The target was lysyl-tRNA synthetase from Chryseobacterium, possibly just one domain of it.

Target sequence: MPSSVVNSFIYFPETEILRIIYQSGAVYDYLKVPSYISDRFRAAKSKGKFLNSVIKPRFKYIKVS

Starting minibinder: DEDEDEDEDELNDEENQYKAMTYYFDALDILVAKGASEKRARRLDRRQARAIGRSPKRARRAGRRVNRQVKRAAKRGASESEILALIEAGIPQ

The predicted pose of the binder on its target:
């Protein structure tokens, strides 16, 4: 499964959106993500594992691109 | 009604860590819903993260207990200050 690797991310604290940009160029916005969860994501050793274990099960998302 | 769950001694450190995180996030979500600032919630999360780092198993057990206490208190209409006190008391040293 190539190219599901997180390239970068941006957190928008005013709207509580966590934007994930994959190396494939796909962009997903996770909605209503509290700052303390975003902080833990930023500090996670494996962004992919945290995304799959914590973010995806808890938050709705939209595909931006 | 189950106040104390049987210890899951077979869980490894990583499994305990993620379960502890989930319990603590649930409690923090309730605290914020009761009016606590994001800054306060972040401060508590940092304390909880350190507790998880010291002993994932102890943190999972404490987290489960805190989660139950906070959810019950919230159903009773407990204030932000009561929820905060429960969370603080439940963070292992």
């Amino acid at each position: 499964m190539p190219s599901s690797v997180v390239n970068s991310f941006i957190y928008f604290p005013e709207t509580e959106i966590l934007r994930i940009i994959y190396q494939s160029g796909a962009v997903y916005d996770y909605l209503k993500v509290p700052s303390y969860i975003s902080d833990r994501f930023r500090a996670a050793k494996s962004k992919g594992k945290f995304l799959n274990s914590v973010i995806k099960p808890r938050f709705k998302y939209i595909k931006v691109s | 009604d189950e106040d104390e769950d049987e210890d899951e001694d077979e869980l490894n450190d990583e499994e305990n860590q993620y379960k502890a995180m989930t319990y603590y996030f649930d409690a923090l979500d309730i605290l914020v819903a009761k009016g606590a600032s994001e800054k306060r919630a972040r401060r508590l999360d940092r304390r909880q993260a350190r507790a998880i780092g010291r002993s994932p198993k102890r943190a999972r057990r404490a987290g489960r207990r805190v989660n139950r206490q906070v959810k019950r208190a919230a159903k009773r209409g407990a204030s932000e200050s009561e929820i905060l006190a429960l969370i603080e008391a439940g963070i292992p040293q």

All structures and binding changes described here were computed predictions, not measurements.

## Mutant 1: E10D/E38Q

The model said E10D/E38Q greatly strengthened the interface. Binder Glu38, in helix 3, had hydrogen-bonded to target Ser35 but sat near the negative charge of target Glu16. Neutral Gln38 kept that bond and added one to the Ser35 backbone. Binder Phe25 and Val32 also gained packing against target Phe50 and Tyr36, respectively, while binder Met21 left target Arg40 and binder Arg42 lost its hydrogen bond to Ser35.

Position 10, in helix 1, made no lasting contact either way. Relief of charge repulsion at 38 was therefore a plausible cause, though neither mutation was tested alone. Both were carried forward.

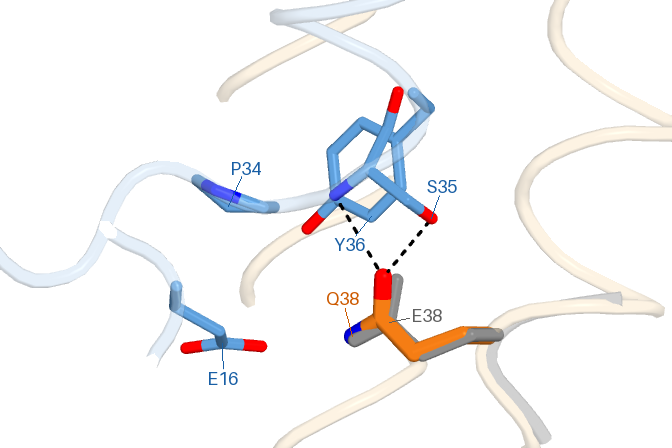
E38Q, with the old side chain in gray, the new one in orange, and target Glu16, Pro34, Ser35 and Tyr36 in blue. Each close-up shows one of several predicted models, with close polar atoms joined by dashes; the text follows the consensus of the predictions, so the two can differ.

## Mutant 2: F25M

With F25M, the binder was predicted to bind far less tightly than the best design so far. Phe25 had reached from helix 2 into a patch formed by target Tyr36, Ile37, Arg40, Phe50 and Val54. The mutant could not be placed reliably, suggesting that flexible methionine was a poor substitute for a broad, rigid ring. Phe25 stayed.

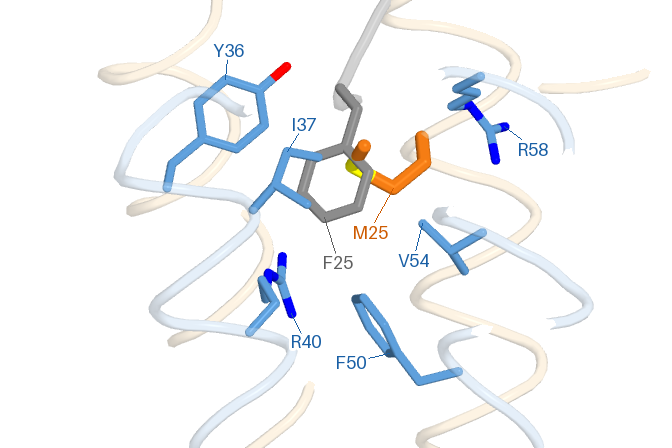
F25M among target Tyr36, Ile37, Arg40, Phe50, Val54 and Arg58.

## Mutant 3: V32L

When the binder took on V32L, its predicted engagement was badly impaired. Val32, in helix 2, had rested against target Tyr36, whereas leucine met target Pro34 instead. Binder Gln38 gained a hydrogen bond to target Glu16, and binder Arg42 stopped packing against target Ser35. The shorter valine probably fitted better beside Tyr36, and it was kept.

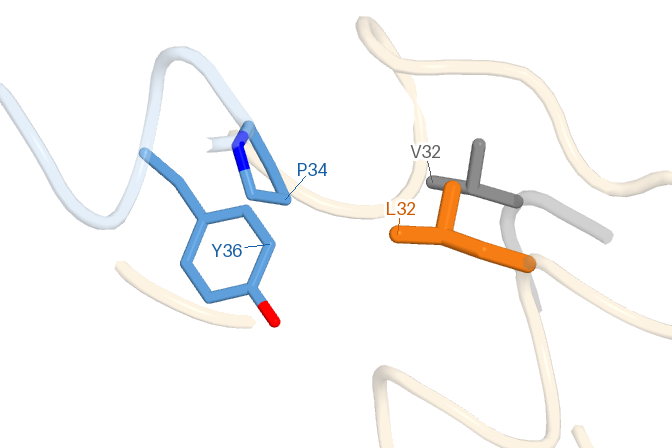
V32L beside target Pro34 and Tyr36.

## Mutant 4: L28V

The L28V mutant looked, in the model, like a much worse binder than the best design so far. Leu28 was another helix 2 residue touching target Tyr36. Valine may have been too short to reach the ring, but there was no trustworthy complex in which to check. The mutation was dropped.

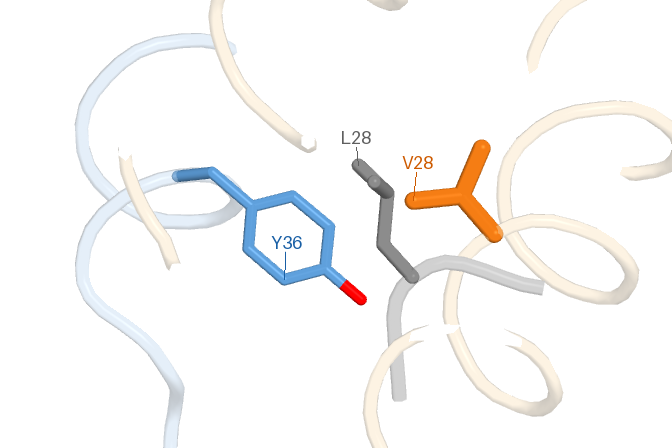
L28V next to target Tyr36.

## Mutant 5: D45P

Once D45P was made, predicted recognition of the target deteriorated sharply. Binder Asp45 had lain against target Tyr36 and Arg40, and the mutant had no dependable binding mode. Proline lacks the backbone NH used in helical hydrogen bonding, so it may have distorted helix 3. It was not adopted.

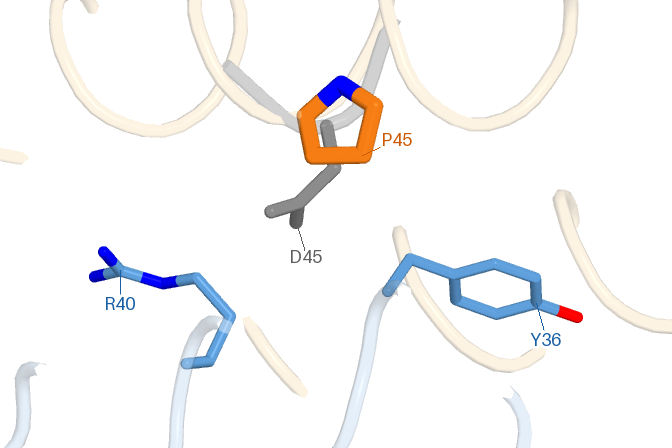
D45P laid onto the earlier design's pose, with target Tyr36 and Arg40.

## Mutant 6: L28F

If I had to sum up the prediction for L28F, it'd be "much worse". Phe28 still touched target Tyr36, but binder Val32 lost that residue, binder Phe25 lost target Phe50, and binder Arg42 traded packing on target Ser35 for a hydrogen bond. New contacts from binder Met21 to target Arg40 and binder Gln38 to target Glu16 did not compensate. With smaller and larger replacements both losing, position 28 seemed to need leucine's size and shape, and Leu28 remained.

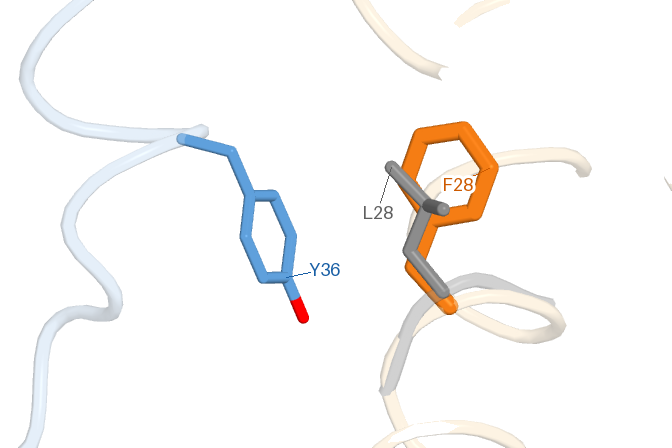
L28F next to target Tyr36.

## Mutant 7: Q38G

The model said Q38G greatly weakened the interface. Glutamine's hydrogen bonds to the side chain and backbone of target Ser35 disappeared, and glycine made no stable contact in their place. That loss, perhaps with glycine's low helix propensity, was the likely cause. Gln38 stayed.

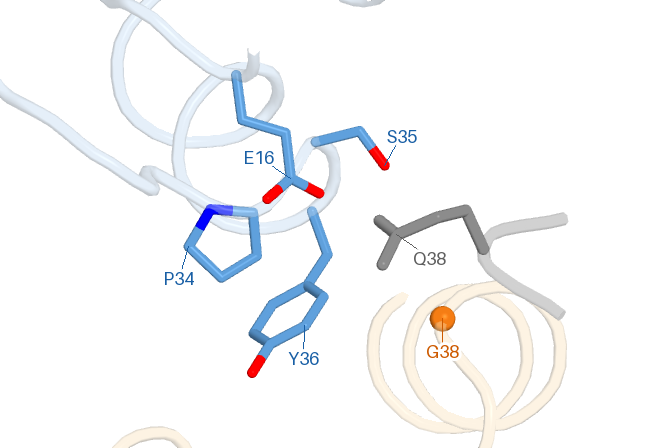
Q38G near target Glu16, Pro34, Ser35 and Tyr36.

## Mutant 8: E14Y

With E14Y, the modelled binder appeared to hold the target far less tightly. Glu14, in helix 2, had both packed against target Lys49 and formed a salt bridge with it, and tyrosine kept only the packing. Binder Tyr18 also lost target Lys49 and Phe50, and binder Phe25 lost Phe50. The missing charge or the extra bulk could have been responsible, and Glu14 was retained.

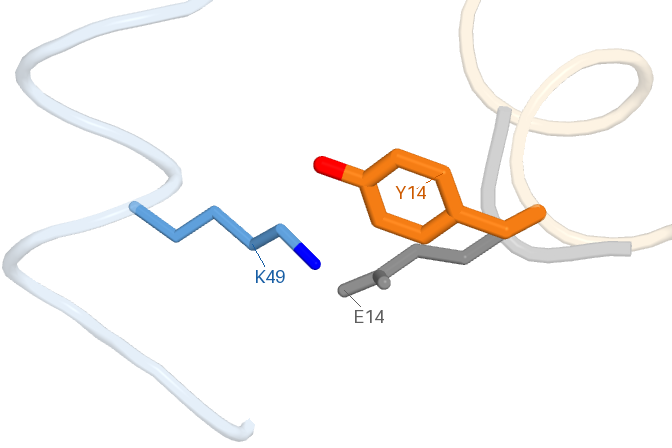
E14Y beside target Lys49.

## Mutant 9: D26N

When the binder took on D26N, its computed engagement was impaired. The salt bridge from Asp26, in helix 2, to target Arg58 became a hydrogen bond. Asparagine has nearly the same shape as aspartate, so this pointed to the charge itself being useful. Asp26 stayed.

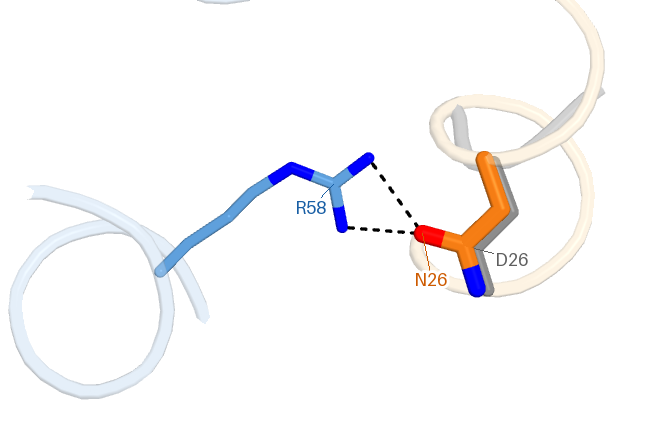
D26N beside target Arg58.

## Mutant 10: D26H

The D26H mutant looked like a far worse predicted binder than the best design so far. No reliable complex emerged. Mostly neutral histidine would give up the salt bridge to target Arg58, as asparagine had, and its bulkier ring may have added to the cost. It was discarded.

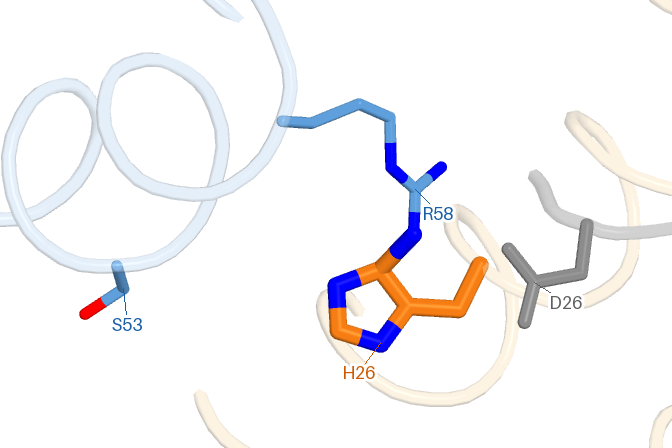
D26H near target Ser53 and Arg58.

## Mutant 11: D29E

Once D29E was made, modelled recognition deteriorated. Asp29, in helix 2, had combined a salt bridge to target Arg58 with a hydrogen bond to target Tyr36. Glutamate kept only the salt bridge. Binder Val32 and Arg42 lost packing on target Tyr36 and Ser35, respectively, although binder Met21 gained target Arg40. The extra methylene apparently spoiled the geometry for serving both partners, and Asp29 was kept.

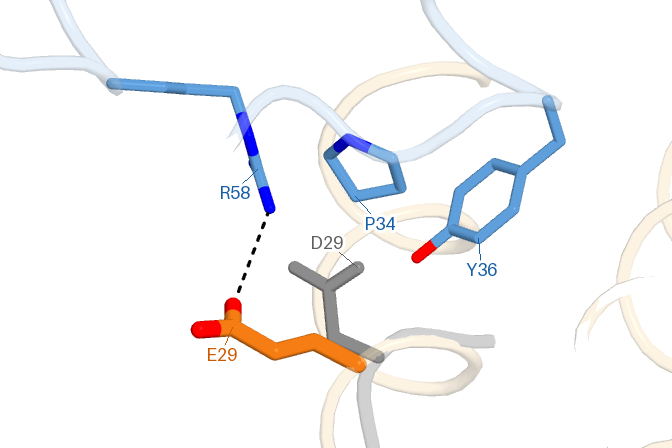
D29E with target Pro34, Tyr36 and Arg58.

## Mutant 12: R42H

In brief, the prediction for R42H was "far worse". Binder Arg42, in helix 3, had packed along target Ser35 and Tyr36 and formed a salt bridge with target Asp39. Histidine kept the packing and hydrogen-bonded to Ser35 and the Tyr36 backbone, but lost the bridge. Binder Val32 also left Tyr36 and binder Gln38 lost its bond to the Ser35 backbone, while binder Met21 gained target Arg40. The new bonds seemed a poor exchange, and arginine stayed.

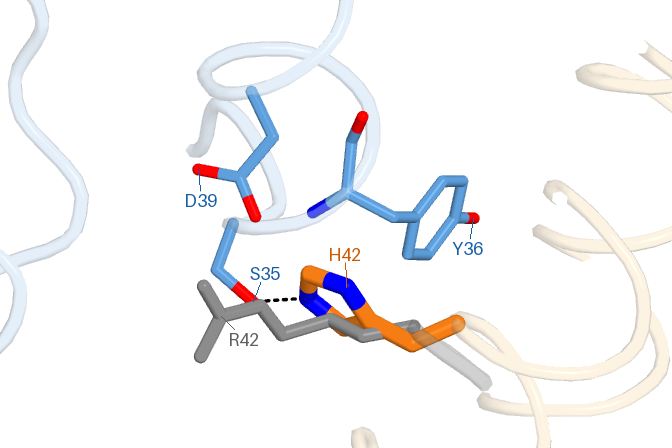
R42H with target Ser35, Tyr36 and Asp39.

## Mutant 13: E14K/D26A

The model said E14K/D26A severely weakened the interface. The pair removed the acidic partners of target Lys49 and Arg58 and put a positive charge where Lys49 had been met. The binder could not be positioned with confidence. Lost charge pairing was a reasonable explanation, but the blame could not be divided, and neither mutation was kept.

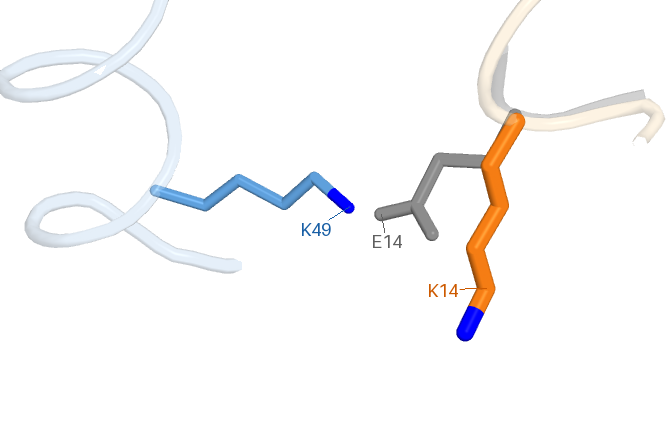
E14K laid onto the earlier design's pose, with target Lys49.

## Mutant 14: R42M

With R42M, the binder was expected to bind much less tightly. Methionine packed against target Ser35, Tyr36 and Asp39, and binder Met21 gained target Arg40, but the salt bridge to Asp39 was gone. Together with the histidine result, this suggested that position 42 needed its positive charge. Arginine was again retained.

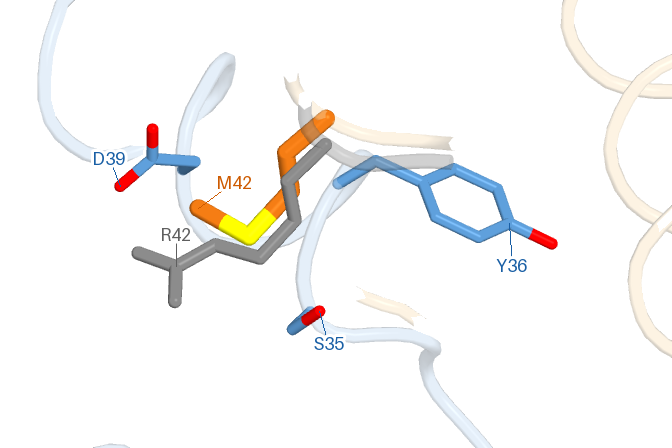
R42M with target Ser35, Tyr36 and Asp39.

## Mutant 15: Q38Y

When the binder took on Q38Y, its predicted engagement suffered badly. Tyrosine hydrogen-bonded to target Glu16 and lay against target Glu16, Pro34, Ser35 and Tyr36, while binder Met21 gained target Arg40. However, glutamine's hydrogen bonds to Ser35 vanished, as did binder Arg42's packing there. As with glycine, losing those specific bonds probably mattered, even with more surface in contact. Gln38 stayed.

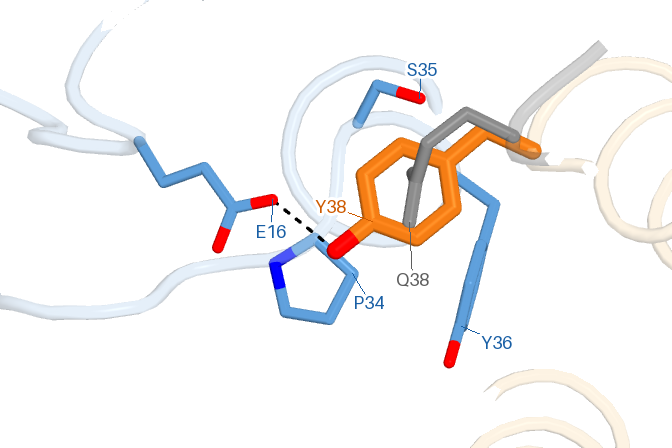
Q38Y near target Glu16, Pro34, Ser35 and Tyr36.

## Mutant 16: T22N

The T22N mutant looked, in the model, like a better binder than the best design so far. Thr22, in helix 2, had only grazed target Arg58. Asparagine hydrogen-bonded to both Arg58 and the backbone of target Ser53. Its amide reaches farther than threonine's hydroxyl and has separate donor and acceptor groups, which likely suited this polar spot. T22N was carried forward.

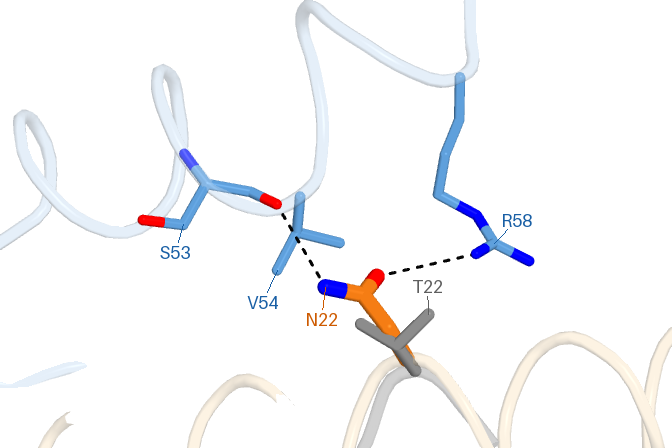
T22N with target Ser53, Val54 and Arg58.

## Mutant 17: A49L

Once A49L was made, predicted recognition fell steeply. Ala49, in helix 3, had sat against target Arg40, and the leucine mutant gave no convincing placement. There may have been room for little more than a methyl group. Ala49 was kept.

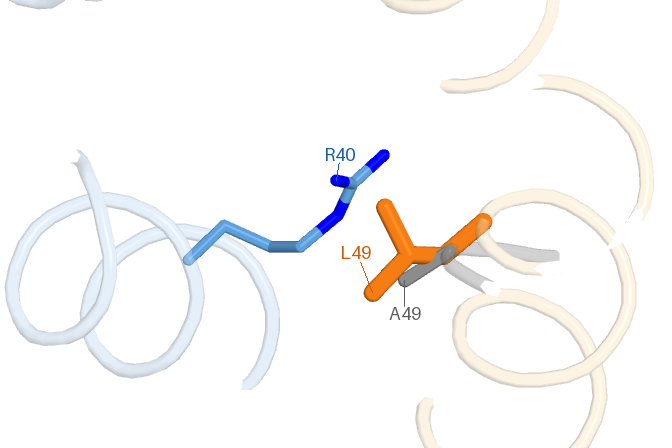
A49L beside target Arg40.

## Mutant 18: N22I/D29Q

Summed up, the prediction for N22I/D29Q was "much worse". Isoleucine's side chain could not reproduce Asn22's hydrogen bonds to target Ser53 and Arg58. Glutamine lacked the charge and short reach with which Asp29 had engaged target Arg58 and Tyr36. The complex was too uncertain to interpret, and either mutation could have done the damage. Both were dropped.

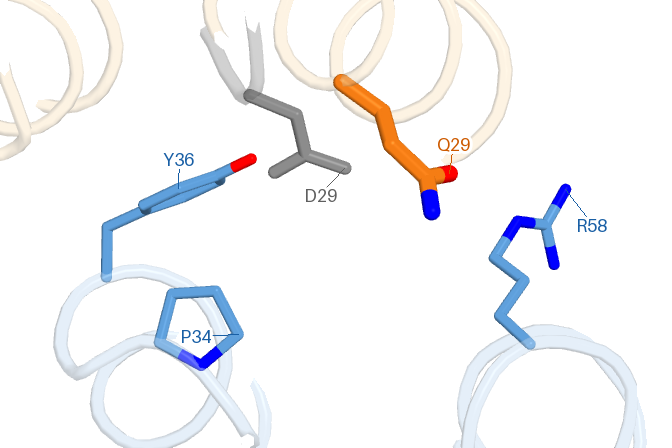
D29Q with target Pro34, Tyr36 and Arg58.

## Mutant 19: D45N

The model said D45N strengthened the interface. In the best design so far, Asp45 had packed against target Tyr36 and Arg40 and formed a salt bridge with Arg40. Asparagine kept the packing and replaced the bridge with a hydrogen bond. These contacts did not explain the gain, but the charge appeared dispensable here. D45N was carried forward.

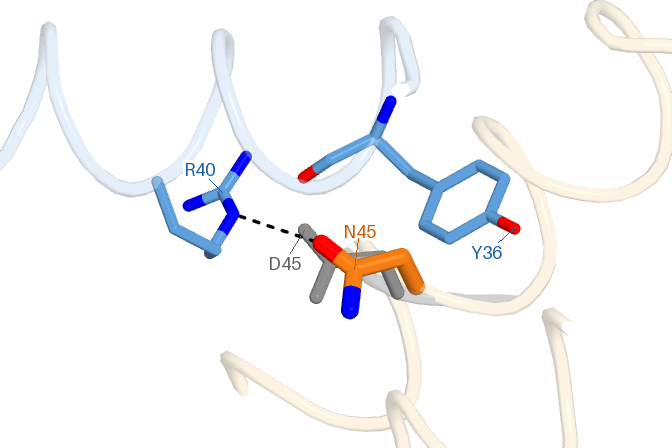
D45N with target Tyr36 and Arg40.

## The resulting design

The best design overall carried E10D/T22N/E38Q/D45N. It had a confidently modelled interface and was predicted to bind far better than the starting minibinder.

Final sequence: DEDEDEDEDDLNDEENQYKAMNYYFDALDILVAKGASQKRARRLNRRQARAIGRSPKRARRAGRRVNRQVKRAAKRGASESEILALIEAGIPQ

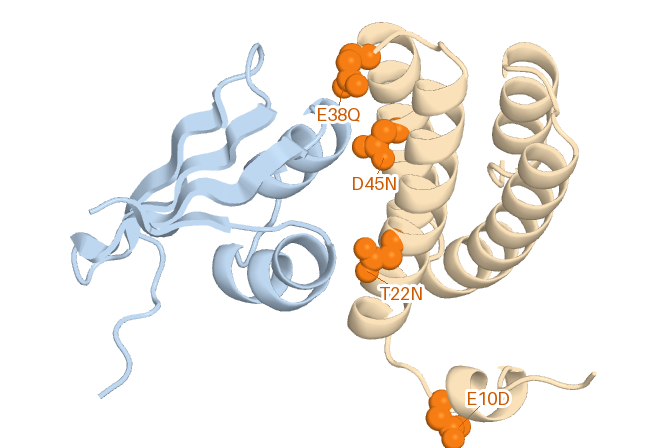
The whole final complex, with the target in pale blue, the binder in pale orange and the side chains changed by E10D/T22N/E38Q/D45N as orange spheres.

## What this target wanted

The predictions favored a closely fitted hydrophobic face on binder helix 2. It had aromatic Phe25 at the center, with Leu28 and Val32 against target Tyr36. Binder Tyr18 and Met21 covered target Phe50, and binder Ala41 in helix 3 touched Tyr36, though these three were never varied.

Around that core, they favored acidic binder residues at 14, facing target Lys49, and at 26 and 29, facing target Arg58, with the shorter aspartate preferred at 29. Arginine was favored at binder position 42, opposite target Asp39. Neutral amides suited the other polar sites: Asn22 for target Ser53 and Arg58, Gln38 for target Ser35, and Asn45 for target Arg40.

The predictions argued against replacing the ring at binder position 25, resizing 28, enlarging 32 or the small Ala49, and removing the charge at 14, 26 or 42. They also disfavored glycine or tyrosine at 38 and proline at 45.